The target was a stress responsive protein from Bacteroidota.

Target sequence: MVKHVVMWRFKDEANGNTKSENIKKTIEILQSLKGKIETLSSLETGENFNPSEAAFDLVLITTHPDKEGLDAYQTHPDHKEAGAFIGSVVSERVVTDFEF

Starting nanobody, numbered sequentially along the chain: EVQLVESGGGLVQPGGSLRLSCTASGMTFGSNLLGWYRQAPGNQRELAATILKSGITIYADSVKGRFTISRDKNTVYLQMNSLKPEDTAVYYCHLEIFEYGKDSEQYWGQGTQVTVSS

Computed backbone of the complex, before any changes:
């Protein structure tokens, strides 16, 4: 099994929307991927509630059968569209991929 | 030039239904959201419903279960059922074009009035 963990910091405003609105749009788009991508075994999102200099705004946690399944998820057209939106509204992205 | 042509507003009694449509024309667009924002008197404009080219939908909590957005290429439809007085607003067609790592472009329609009253 492979776990994909992504965290973002969002721009204060983007696309004519506030940070909070863009976080909500991002969550809705990501959650909609459930059941649409065969190699997406699980998907969770979490919005940060505890501010600090080190804090990020939103976490995505996905699981996949293997590394090939992660690649298939990331290259899926629906994921690419989601990534295009997210990439237009975020200022930072960090990622950790690991086997478990 | 991008053009958004809206139709379908009007006056309806509570519990009634309306269907809005909007067609985006102009240059071919990359990844985009096409949908509806609404503005009631004295309020800020807020999202009602929008839809990606892929068919992924985003609804405001206040309209979930009552509004259904659908899309055929560059035409979007908003079916509004079980309308309430608080749905009274000017509804603006909205096109949001986005690309990874770039600021998005936005386009707004002229707006169509929806009035829900007894």
């Amino acid at each position: 099994m492979v776990k994909h963990v992504v965290m973002w910091r969002f721009k204060d405003e983007a696309n004519g929307n506030t940070k909070s609105e863009n976080i909500k749009k991002t969550i809705e788009i990501l959650q909609s991927l459930k059941g649409k991508i065969e190699t997406l075994s699980s998907l969770e999102t979490g919005e940060n509630f505890n501010p600090s200099e080190a804090a990020f705004d939103l976490v995505l946690i996905t699981t996949h059968p293997d590394k090939e399944g992660l690649d298939a998820y990331q290259t899926h057209p629906d994921h690419k569209e989601a990534g295009a939106f997210i990439g237009s509204v975020v200022s930072e992205r960090v990622v950790t991929d690991f086997e478990f | 030039e991008v053009q958004l042509v809206e139709s379908g507003g009007g006056l309806v009694q509570p519990g009634g239904s309306l269907r809005l449509s909007c067609t985006a024309s102009g240059m071919t667009f990359g990844s985009n959201l096409l949908g509806w924002y609404r503005q009631a008197p004295g309020n800020q404009r807020e999202l009602a419903a929008t839809i990606l080219k892929s068919g992924i939908t985003i609804y405001a909590d206040s309209v979930k279960g009552r509004f259904t957005i659908s899309r055929d290429k560059n035409t979007v439809y908003l079916q509004m059922n079980s309308l309430k007085p608080e749905d009274t607003a000017v509804y603006y067609c909205h096109l949001e074009i986005f690309e990874y790592g770039k600021d998005s472009e936005q386009y707004w329609g002229q707006g169509t009035q929806v009035t829900v009253s007894s």

Every structure and binding effect described here was predicted by computation, not measured.

## Positions 52 and 54

With phenylalanine in place of the nanobody's Leu52 and leucine in place of Ser54, the mutant was predicted to bind worse than the starting design, which remained the baseline. In that baseline, these CDR2 residues met at the target's Glu81: Leu52 lay against it and Ile29, while Ser54 hydrogen-bonded to it through both backbone and side chain. The mutant could not be placed reliably, but a bulkier ring and the loss of the serine hydroxyl were both plausible costs.

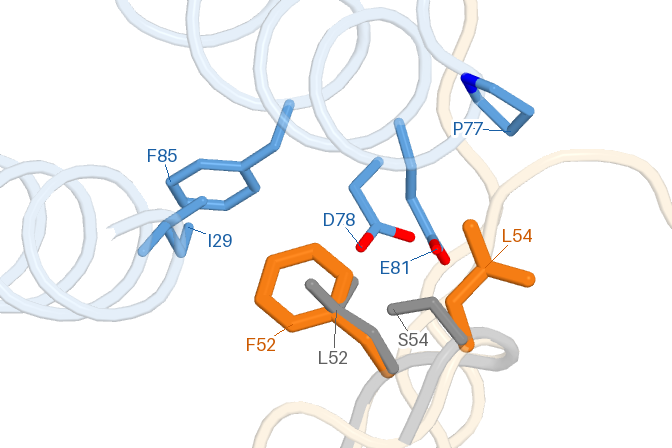
Phenylalanine and leucine in place of Leu52 and Ser54 near the target's Ile29, Glu81 and Phe85, with old side chains gray, new ones orange and target residues blue. Dashes in these pictures mark polar contacts in a single prediction; a bond that most other predictions lack is treated as absent in the text.

## Positions 58 and 106

Histidine in place of Ile58, together with tyrosine in place of Gln106, greatly reduced predicted binding. Ile58 had rested on the target's helical Lys25, Glu28 and Ile29, and Gln106, in CDR3, had hydrogen-bonded to the backbone of the target's Asn15. No dependable pose emerged. Rigid rings may have fitted these sites poorly.

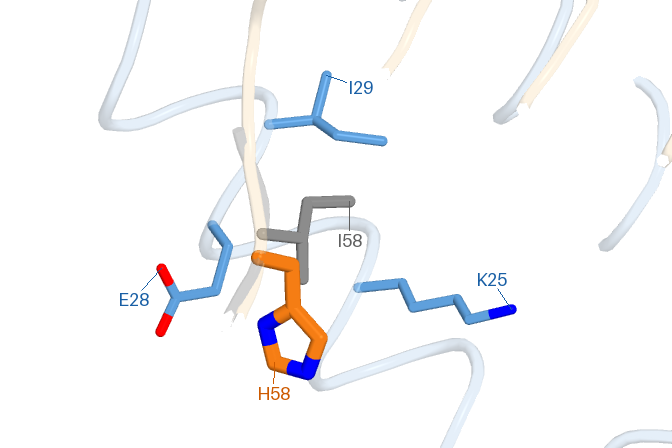
Histidine in place of Ile58, with the target's Lys25, Glu28 and Ile29.

## Positions 52 and 100

The modelled interaction got weaker with isoleucine in place of Leu52 and threonine in place of Tyr100. The mutant's placement was uncertain. Isoleucine branches nearer the backbone than leucine, which may have spoiled the fit against the target's Ile29 and Glu81, and threonine lacked the broad ring that had covered the target's Gly87.

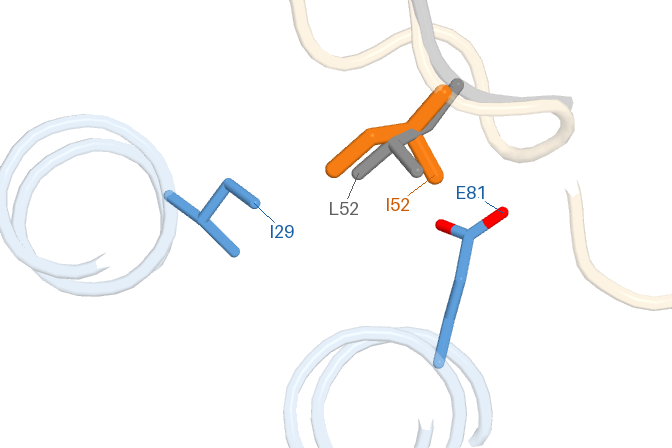
Isoleucine in place of Leu52, laid onto the baseline pose beside the target's Ile29 and Glu81.

## Positions 31 and 56

Threonine in place of Ser31 and leucine in place of Ile56 were together predicted to weaken binding. Ser31, in CDR1, had only grazed the target's Glu81 and Ala84, whereas Ile56 had sat against its Ser32. Both replacements were conservative, and without a trustworthy pose the contacts did not explain the loss.

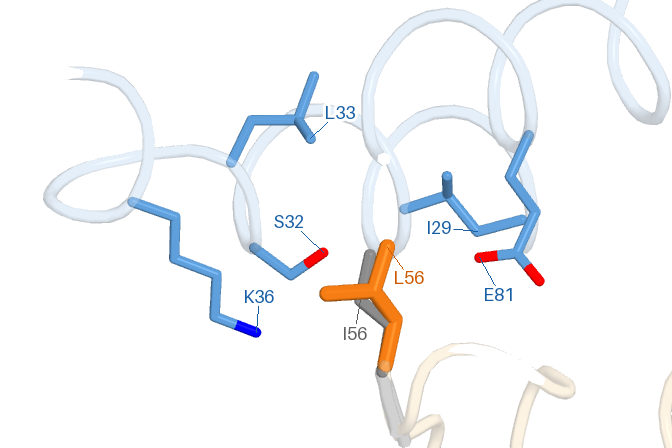
Leucine in place of Ile56, near the target's Ile29, Ser32 and Lys36.

## Positions 98 and 104

A mutant with isoleucine in place of Phe98 and glutamine in place of Ser104 was predicted to bind far worse. In CDR3, Phe98 had lain against the target's Ala84 and Phe85, and Ser104 had hydrogen-bonded to its Asn15. The new arrangement was unresolved. Isoleucine kept the hydrophobicity but gave up the flat aromatic face, and glutamine may have been too long for serine's place.

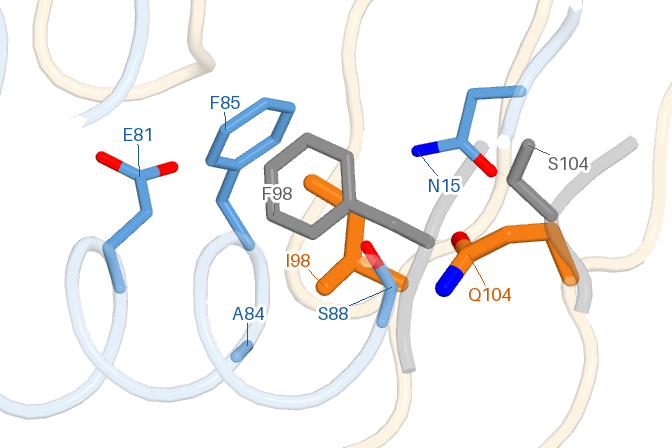
Isoleucine and glutamine in place of Phe98 and Ser104, with the target's Asn15, Ala84 and Phe85.

## Positions 52 and 102

Predicted binding was reduced by valine in place of Leu52 combined with arginine in place of Lys102. No clear binding mode was found. Lys102 had merely brushed the target's Ser88, and arginine kept its charge, so I would suspect the shorter valine of falling short of the target's Ile29 and Glu81, though it was not tested alone.

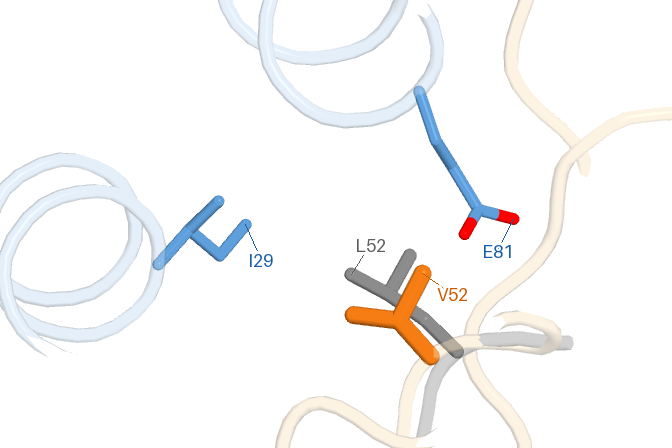
Valine in place of Leu52, with the target's Ile29 and Glu81.

## Positions 58 and 96

With phenylalanine in place of Ile58 and aspartate in place of Glu96, the modelled interaction got weaker. Glu96 had formed a salt bridge with the target's Lys25 and hydrogen-bonded to its Asn15. The pose was too uncertain to read, but aspartate may have lacked the reach for both partners, and a ring may again have been awkward at position 58.

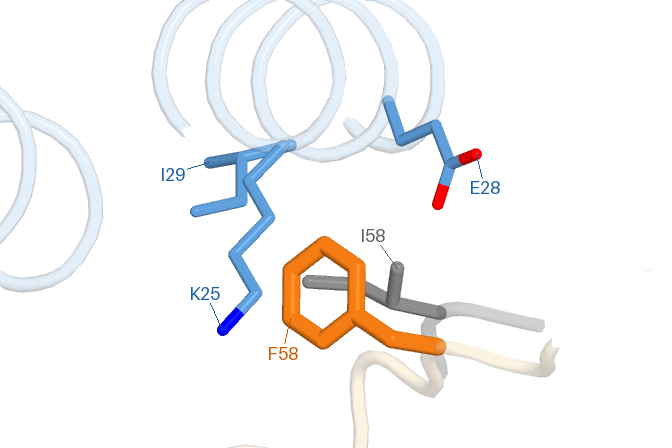
Phenylalanine in place of Ile58, beside the target's Lys25, Glu28 and Ile29.

## Positions 31 and 103

Asparagine in place of Ser31 and glutamate in place of Asp103 gave a mutant predicted to bind better, and it became the baseline. Asn31 skimmed the target's Glu81 and Ala84 much as serine had. Glu103 gave up the aspartate's salt bridge with the target's Lys11 and only brushed Asn15, while the nanobody's Tyr100 gained contact with Ala84. CDR3 may have settled differently, but the contacts did not clearly account for the gain.

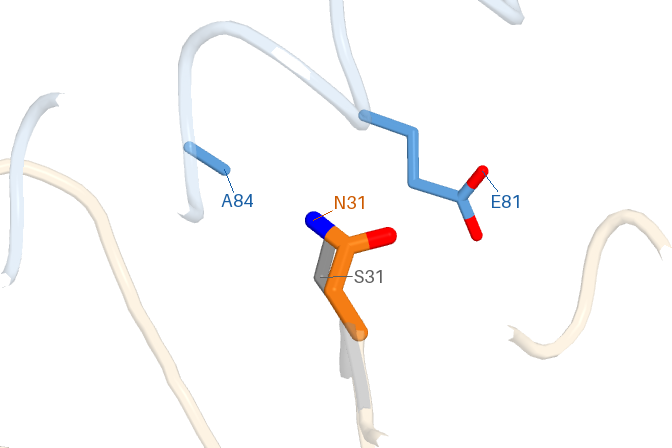
Asparagine in place of Ser31, near the target's Glu81 and Ala84.

## Positions 104 and 106

Glycine in place of Ser104 and asparagine in place of Gln106 were predicted to weaken binding sharply. Both original residues had touched and hydrogen-bonded to the target's loop residue Asn15. The mutant had no reliable pose, and trimming both side chains at once may have left too little to hold that loop.

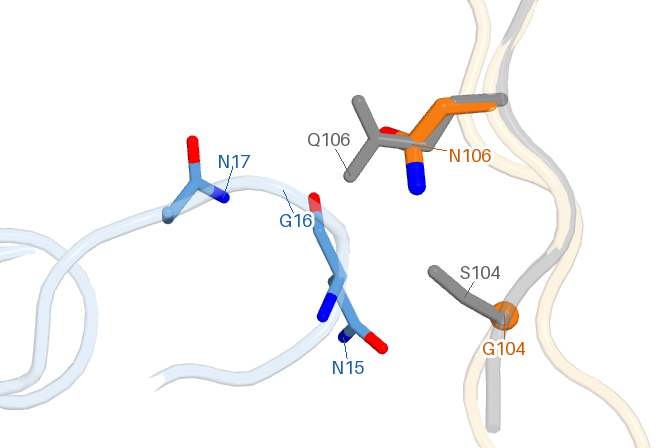
Glycine and asparagine in place of Ser104 and Gln106, laid onto the baseline pose by the target's Asn15, Gly16 and Asn17.

## Positions 98 and 99

The mutant carrying lysine in place of Phe98 and glutamine in place of Glu99 was predicted to bind much worse. Glu99 had been at the margin of the target's Ala84 and Ser88. Although the complex could not be modelled with confidence, the likelier cost was putting a charged, flexible chain against the target's nonpolar Ala84 and Phe85.

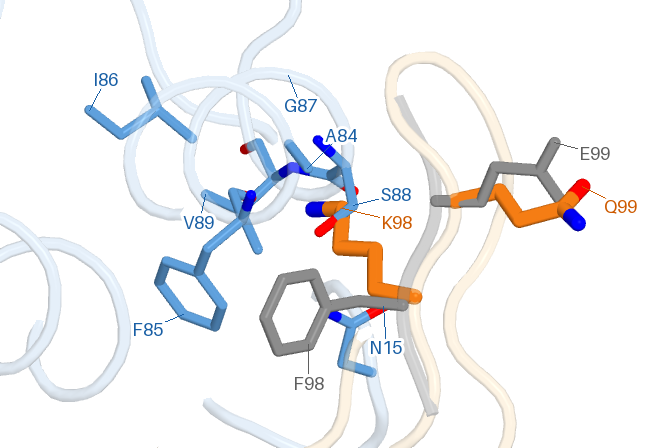
Lysine and glutamine in place of Phe98 and Glu99, laid onto the baseline pose near the target's Ala84, Phe85 and Ser88.

## Positions 98 and 100

Predicted binding fell steeply with arginine in place of Phe98 and histidine in place of Tyr100. Between them, the original rings had covered the target's Ala84, Phe85 and Gly87. No convincing placement was found, and the more polar replacements probably suited this nonpolar stretch of helix poorly.

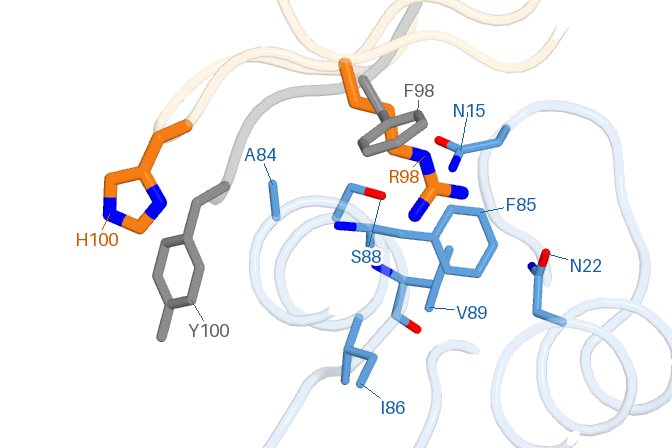
Arginine and histidine in place of Phe98 and Tyr100, laid onto the baseline pose near the target's Ala84, Phe85 and Ser88.

## Positions 33 and 106

Methionine in place of the nanobody's Leu33, with asparagine in place of Gln106, improved predicted binding, and both were carried into the baseline. Met33, in CDR1, kept leucine's contact with the target's Phe85 and also reached Lys25, plausibly through its longer, unbranched chain. Asn106 retained the hydrogen bond to the target's Asn15 backbone but no longer nestled against that residue.

Elsewhere, Phe98 gained contact with the target's Glu81, while Glu96 eased away from Asn15 and Tyr100 from Ala84. Asn106 had also been in the previous Gly104 mutant, so its effect seemed to depend on its company.

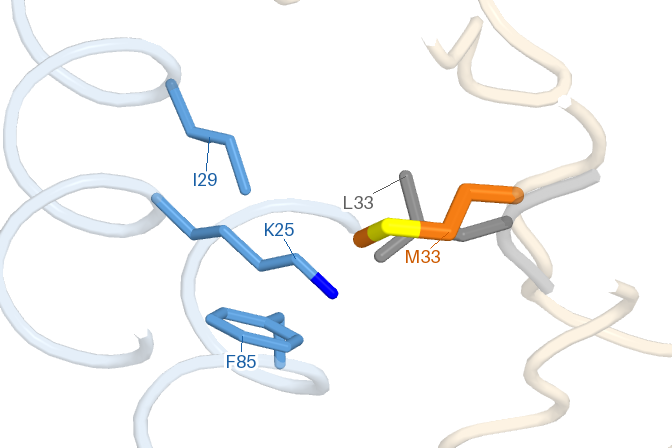
Methionine in place of Leu33, with the target's Lys25, Ile29 and Phe85.

## Positions 29 and 52

Threonine in place of the nanobody's Phe29 and methionine in place of Leu52 made the modelled interaction weaker. Neither residue at position 29 had a steady target contact, and Met52 still met the target's Ile29 and Glu81. The nanobody's Lys53 gained a backbone hydrogen bond to Glu81, but Asn31 and Phe98 lost their packing there, and Met33 left the target's Lys25. Either replacement might have unsettled the neighboring loops.

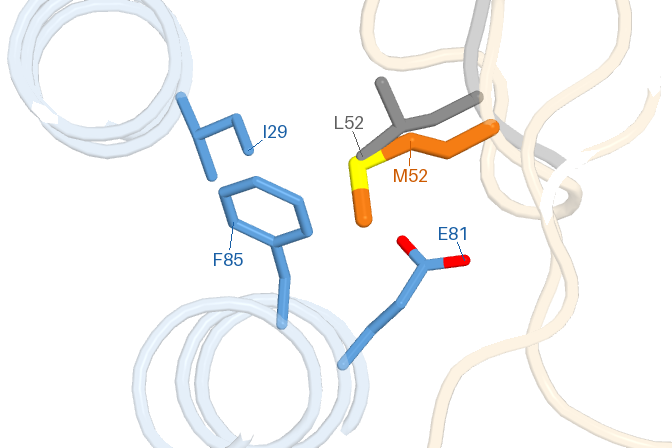
Methionine in place of Leu52, with the target's Ile29, Glu81 and Phe85.

## Positions 103 and 106

With valine in place of Glu103 and glutamate in place of Asn106, predicted binding was reduced. Valine, like the glutamate before it, hardly touched the target's Asn15. Glu106 only skimmed Asn15 and Gly16, and the hydrogen bond to the target's backbone was gone, perhaps because a carboxylate cannot donate one. Asn31 also drew back from the target's Glu81.

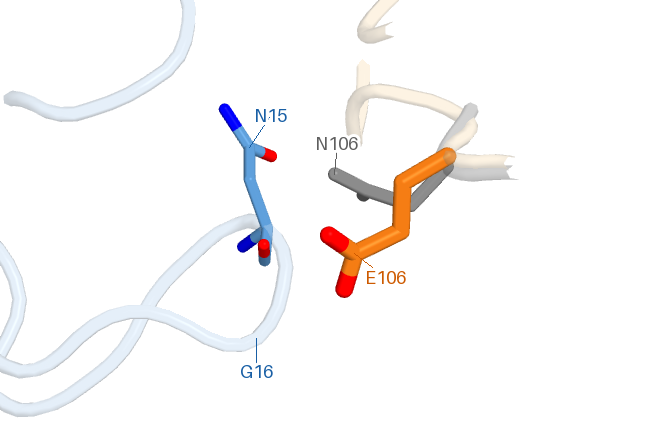
Glutamate in place of Asn106, beside the target's Asn15 and Gly16.

## Positions 54 and 56

A mutant with arginine in place of Ser54 and serine in place of Ile56 was predicted to bind worse. Arg54 kept the backbone hydrogen bond to the target's Glu81, lay along Pro77, Asp78 and Glu81, and formed a salt bridge with Asp78, but the serine's side-chain bond was lost. Ser56 traded isoleucine's packing against the target's Ile29 and Ser32 for hydrogen bonds to Ser32 and Lys36.

Lys53 gained a backbone bond to Glu81, while Met33 lost the target's Lys25 and framework Tyr37 lost its bond to Asn17. The new polar contacts, which must compete with water, apparently did not repay these losses.

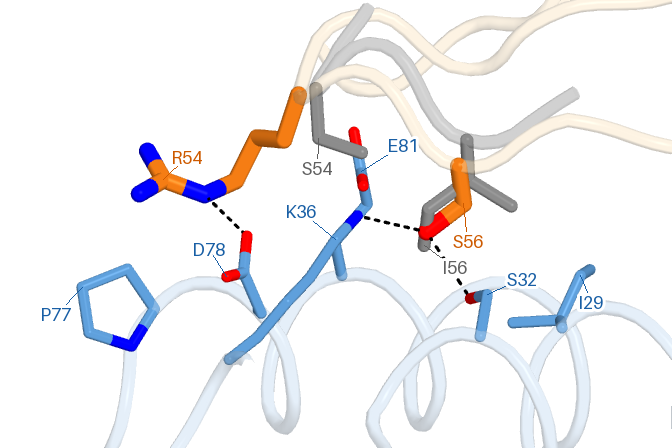
Arginine and serine in place of Ser54 and Ile56, with the target's Ser32, Lys36, Asp78 and Glu81.

## Positions 52 and 98

Phenylalanine in place of Leu52 and leucine in place of Phe98 were predicted to weaken binding severely. Both original residues had touched the target's Glu81, with Leu52 extending to Ile29 and Phe98 to Ala84 and Phe85. The swap preserved composition yet left no credible pose, suggesting that these sites needed particular shapes as well as hydrophobicity.

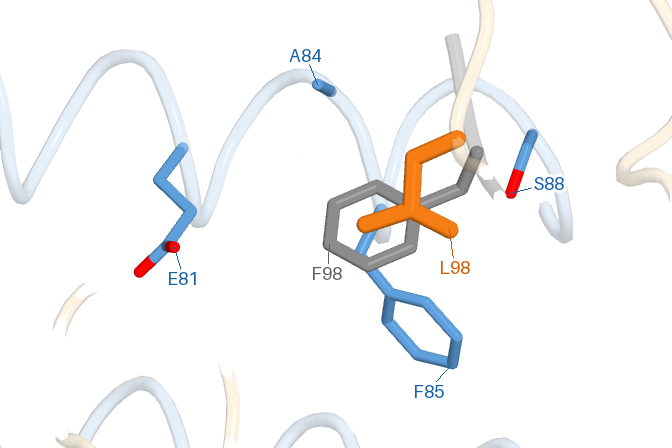
Leucine in place of Phe98, laid onto the baseline pose by the target's Glu81, Ala84 and Phe85.

## Positions 104 and 106 revisited

The modelled interaction got stronger with glycine in place of Ser104 and arginine in place of Asn106, and this mutant became the baseline. Gly104 lost serine's side-chain contacts with the target's Asn15 but kept the backbone hydrogen bond. Arg106 lay against the target's Gly16 and bonded to its backbone instead of Asn15's.

Glu96 regained packing against Asn15 and bonded to Asn17, and Glu103 bonded to the Asn15 backbone, although Asn31 slipped from Glu81. Glycine had fared badly alongside Asn106, so the long arginine may have supplied the hold that let a more flexible CDR3 fit this target loop.

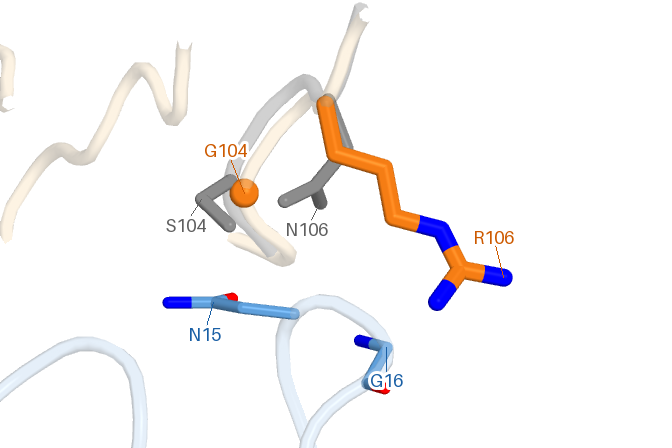
Glycine and arginine in place of Ser104 and Asn106, with the target's Asn15 and Gly16.

## Positions 31 and 55

Serine in place of Asn31 and isoleucine in place of Gly55 greatly reduced predicted binding. Position 31 stayed marginal to the target's Glu81 and Ala84, and Ile55 only grazed Lys36 and Asp78, where glycine had made no steady contact. Met33, Tyr37 and Leu52 lost packing against the target's Lys25, Glu21 and Ile29, respectively, and the nanobody's Asp61 came near the like-charged Glu28. A branched residue may have distorted CDR2 at the glycine, though the serine could have contributed.

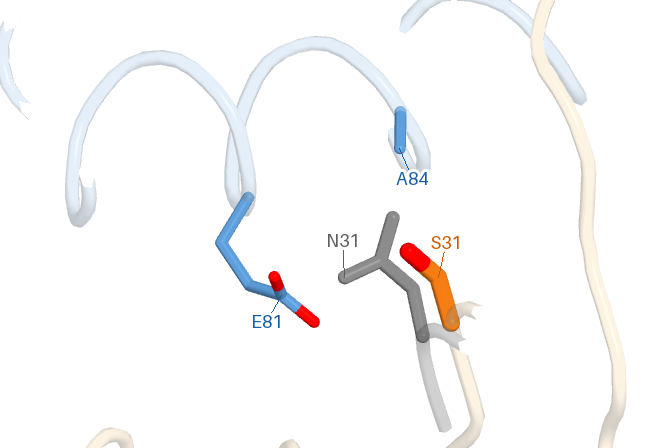
Serine in place of Asn31, near the target's Glu81 and Ala84.

## What the predictions favored

The best design carried Asn31, Met33, Glu103, Gly104 and Arg106. It had a confidently modelled interface and was predicted to bind far better than the starting nanobody.

Final sequence: EVQLVESGGGLVQPGGSLRLSCTASGMTFGNNMLGWYRQAPGNQRELAATILKSGITIYADSVKGRFTISRDKNTVYLQMNSLKPEDTAVYYCHLEIFEYGKEGERYWGQGTQVTVSS

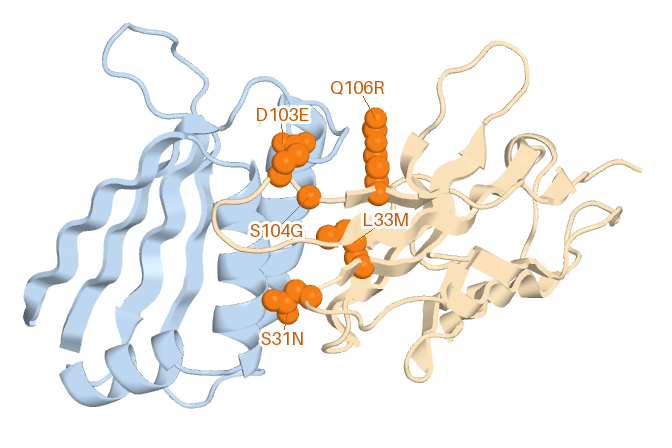
The final complex, with the target pale blue, the nanobody pale orange and side chains that differ from the start as orange spheres.

Because replacements came in pairs, preferences at single positions remained inferences. Against the target's helices, the predictions favored closely fitted hydrophobic side chains: Met33 at Lys25 and Phe85, Leu52, Ile56 and Ile58 around Ile29, Phe98 at Ala84 and Phe85, and Tyr100 over Gly87. The polar contacts came from Ser54 and the Lys53 backbone to the target's Glu81, Tyr37 to Glu21 and Lys25, Lys64 to Glu28, Glu96 to Lys25, and the Gly101 backbone to Gly87. At the target's Asn15 to Asn17 loop, the favored arrangement was hydrogen bonding from Glu96, Glu103 and Gly104, with a long donor, arginine, at 106.

The predictions argued most consistently against replacing the nanobody's Leu52 or Phe98, even with other hydrophobic residues. They also disfavored mutants with rings at 58, bulk at 54 or 55, a shorter acid at 96, an acid at 106, or glycine at 104 paired with the short asparagine at 106.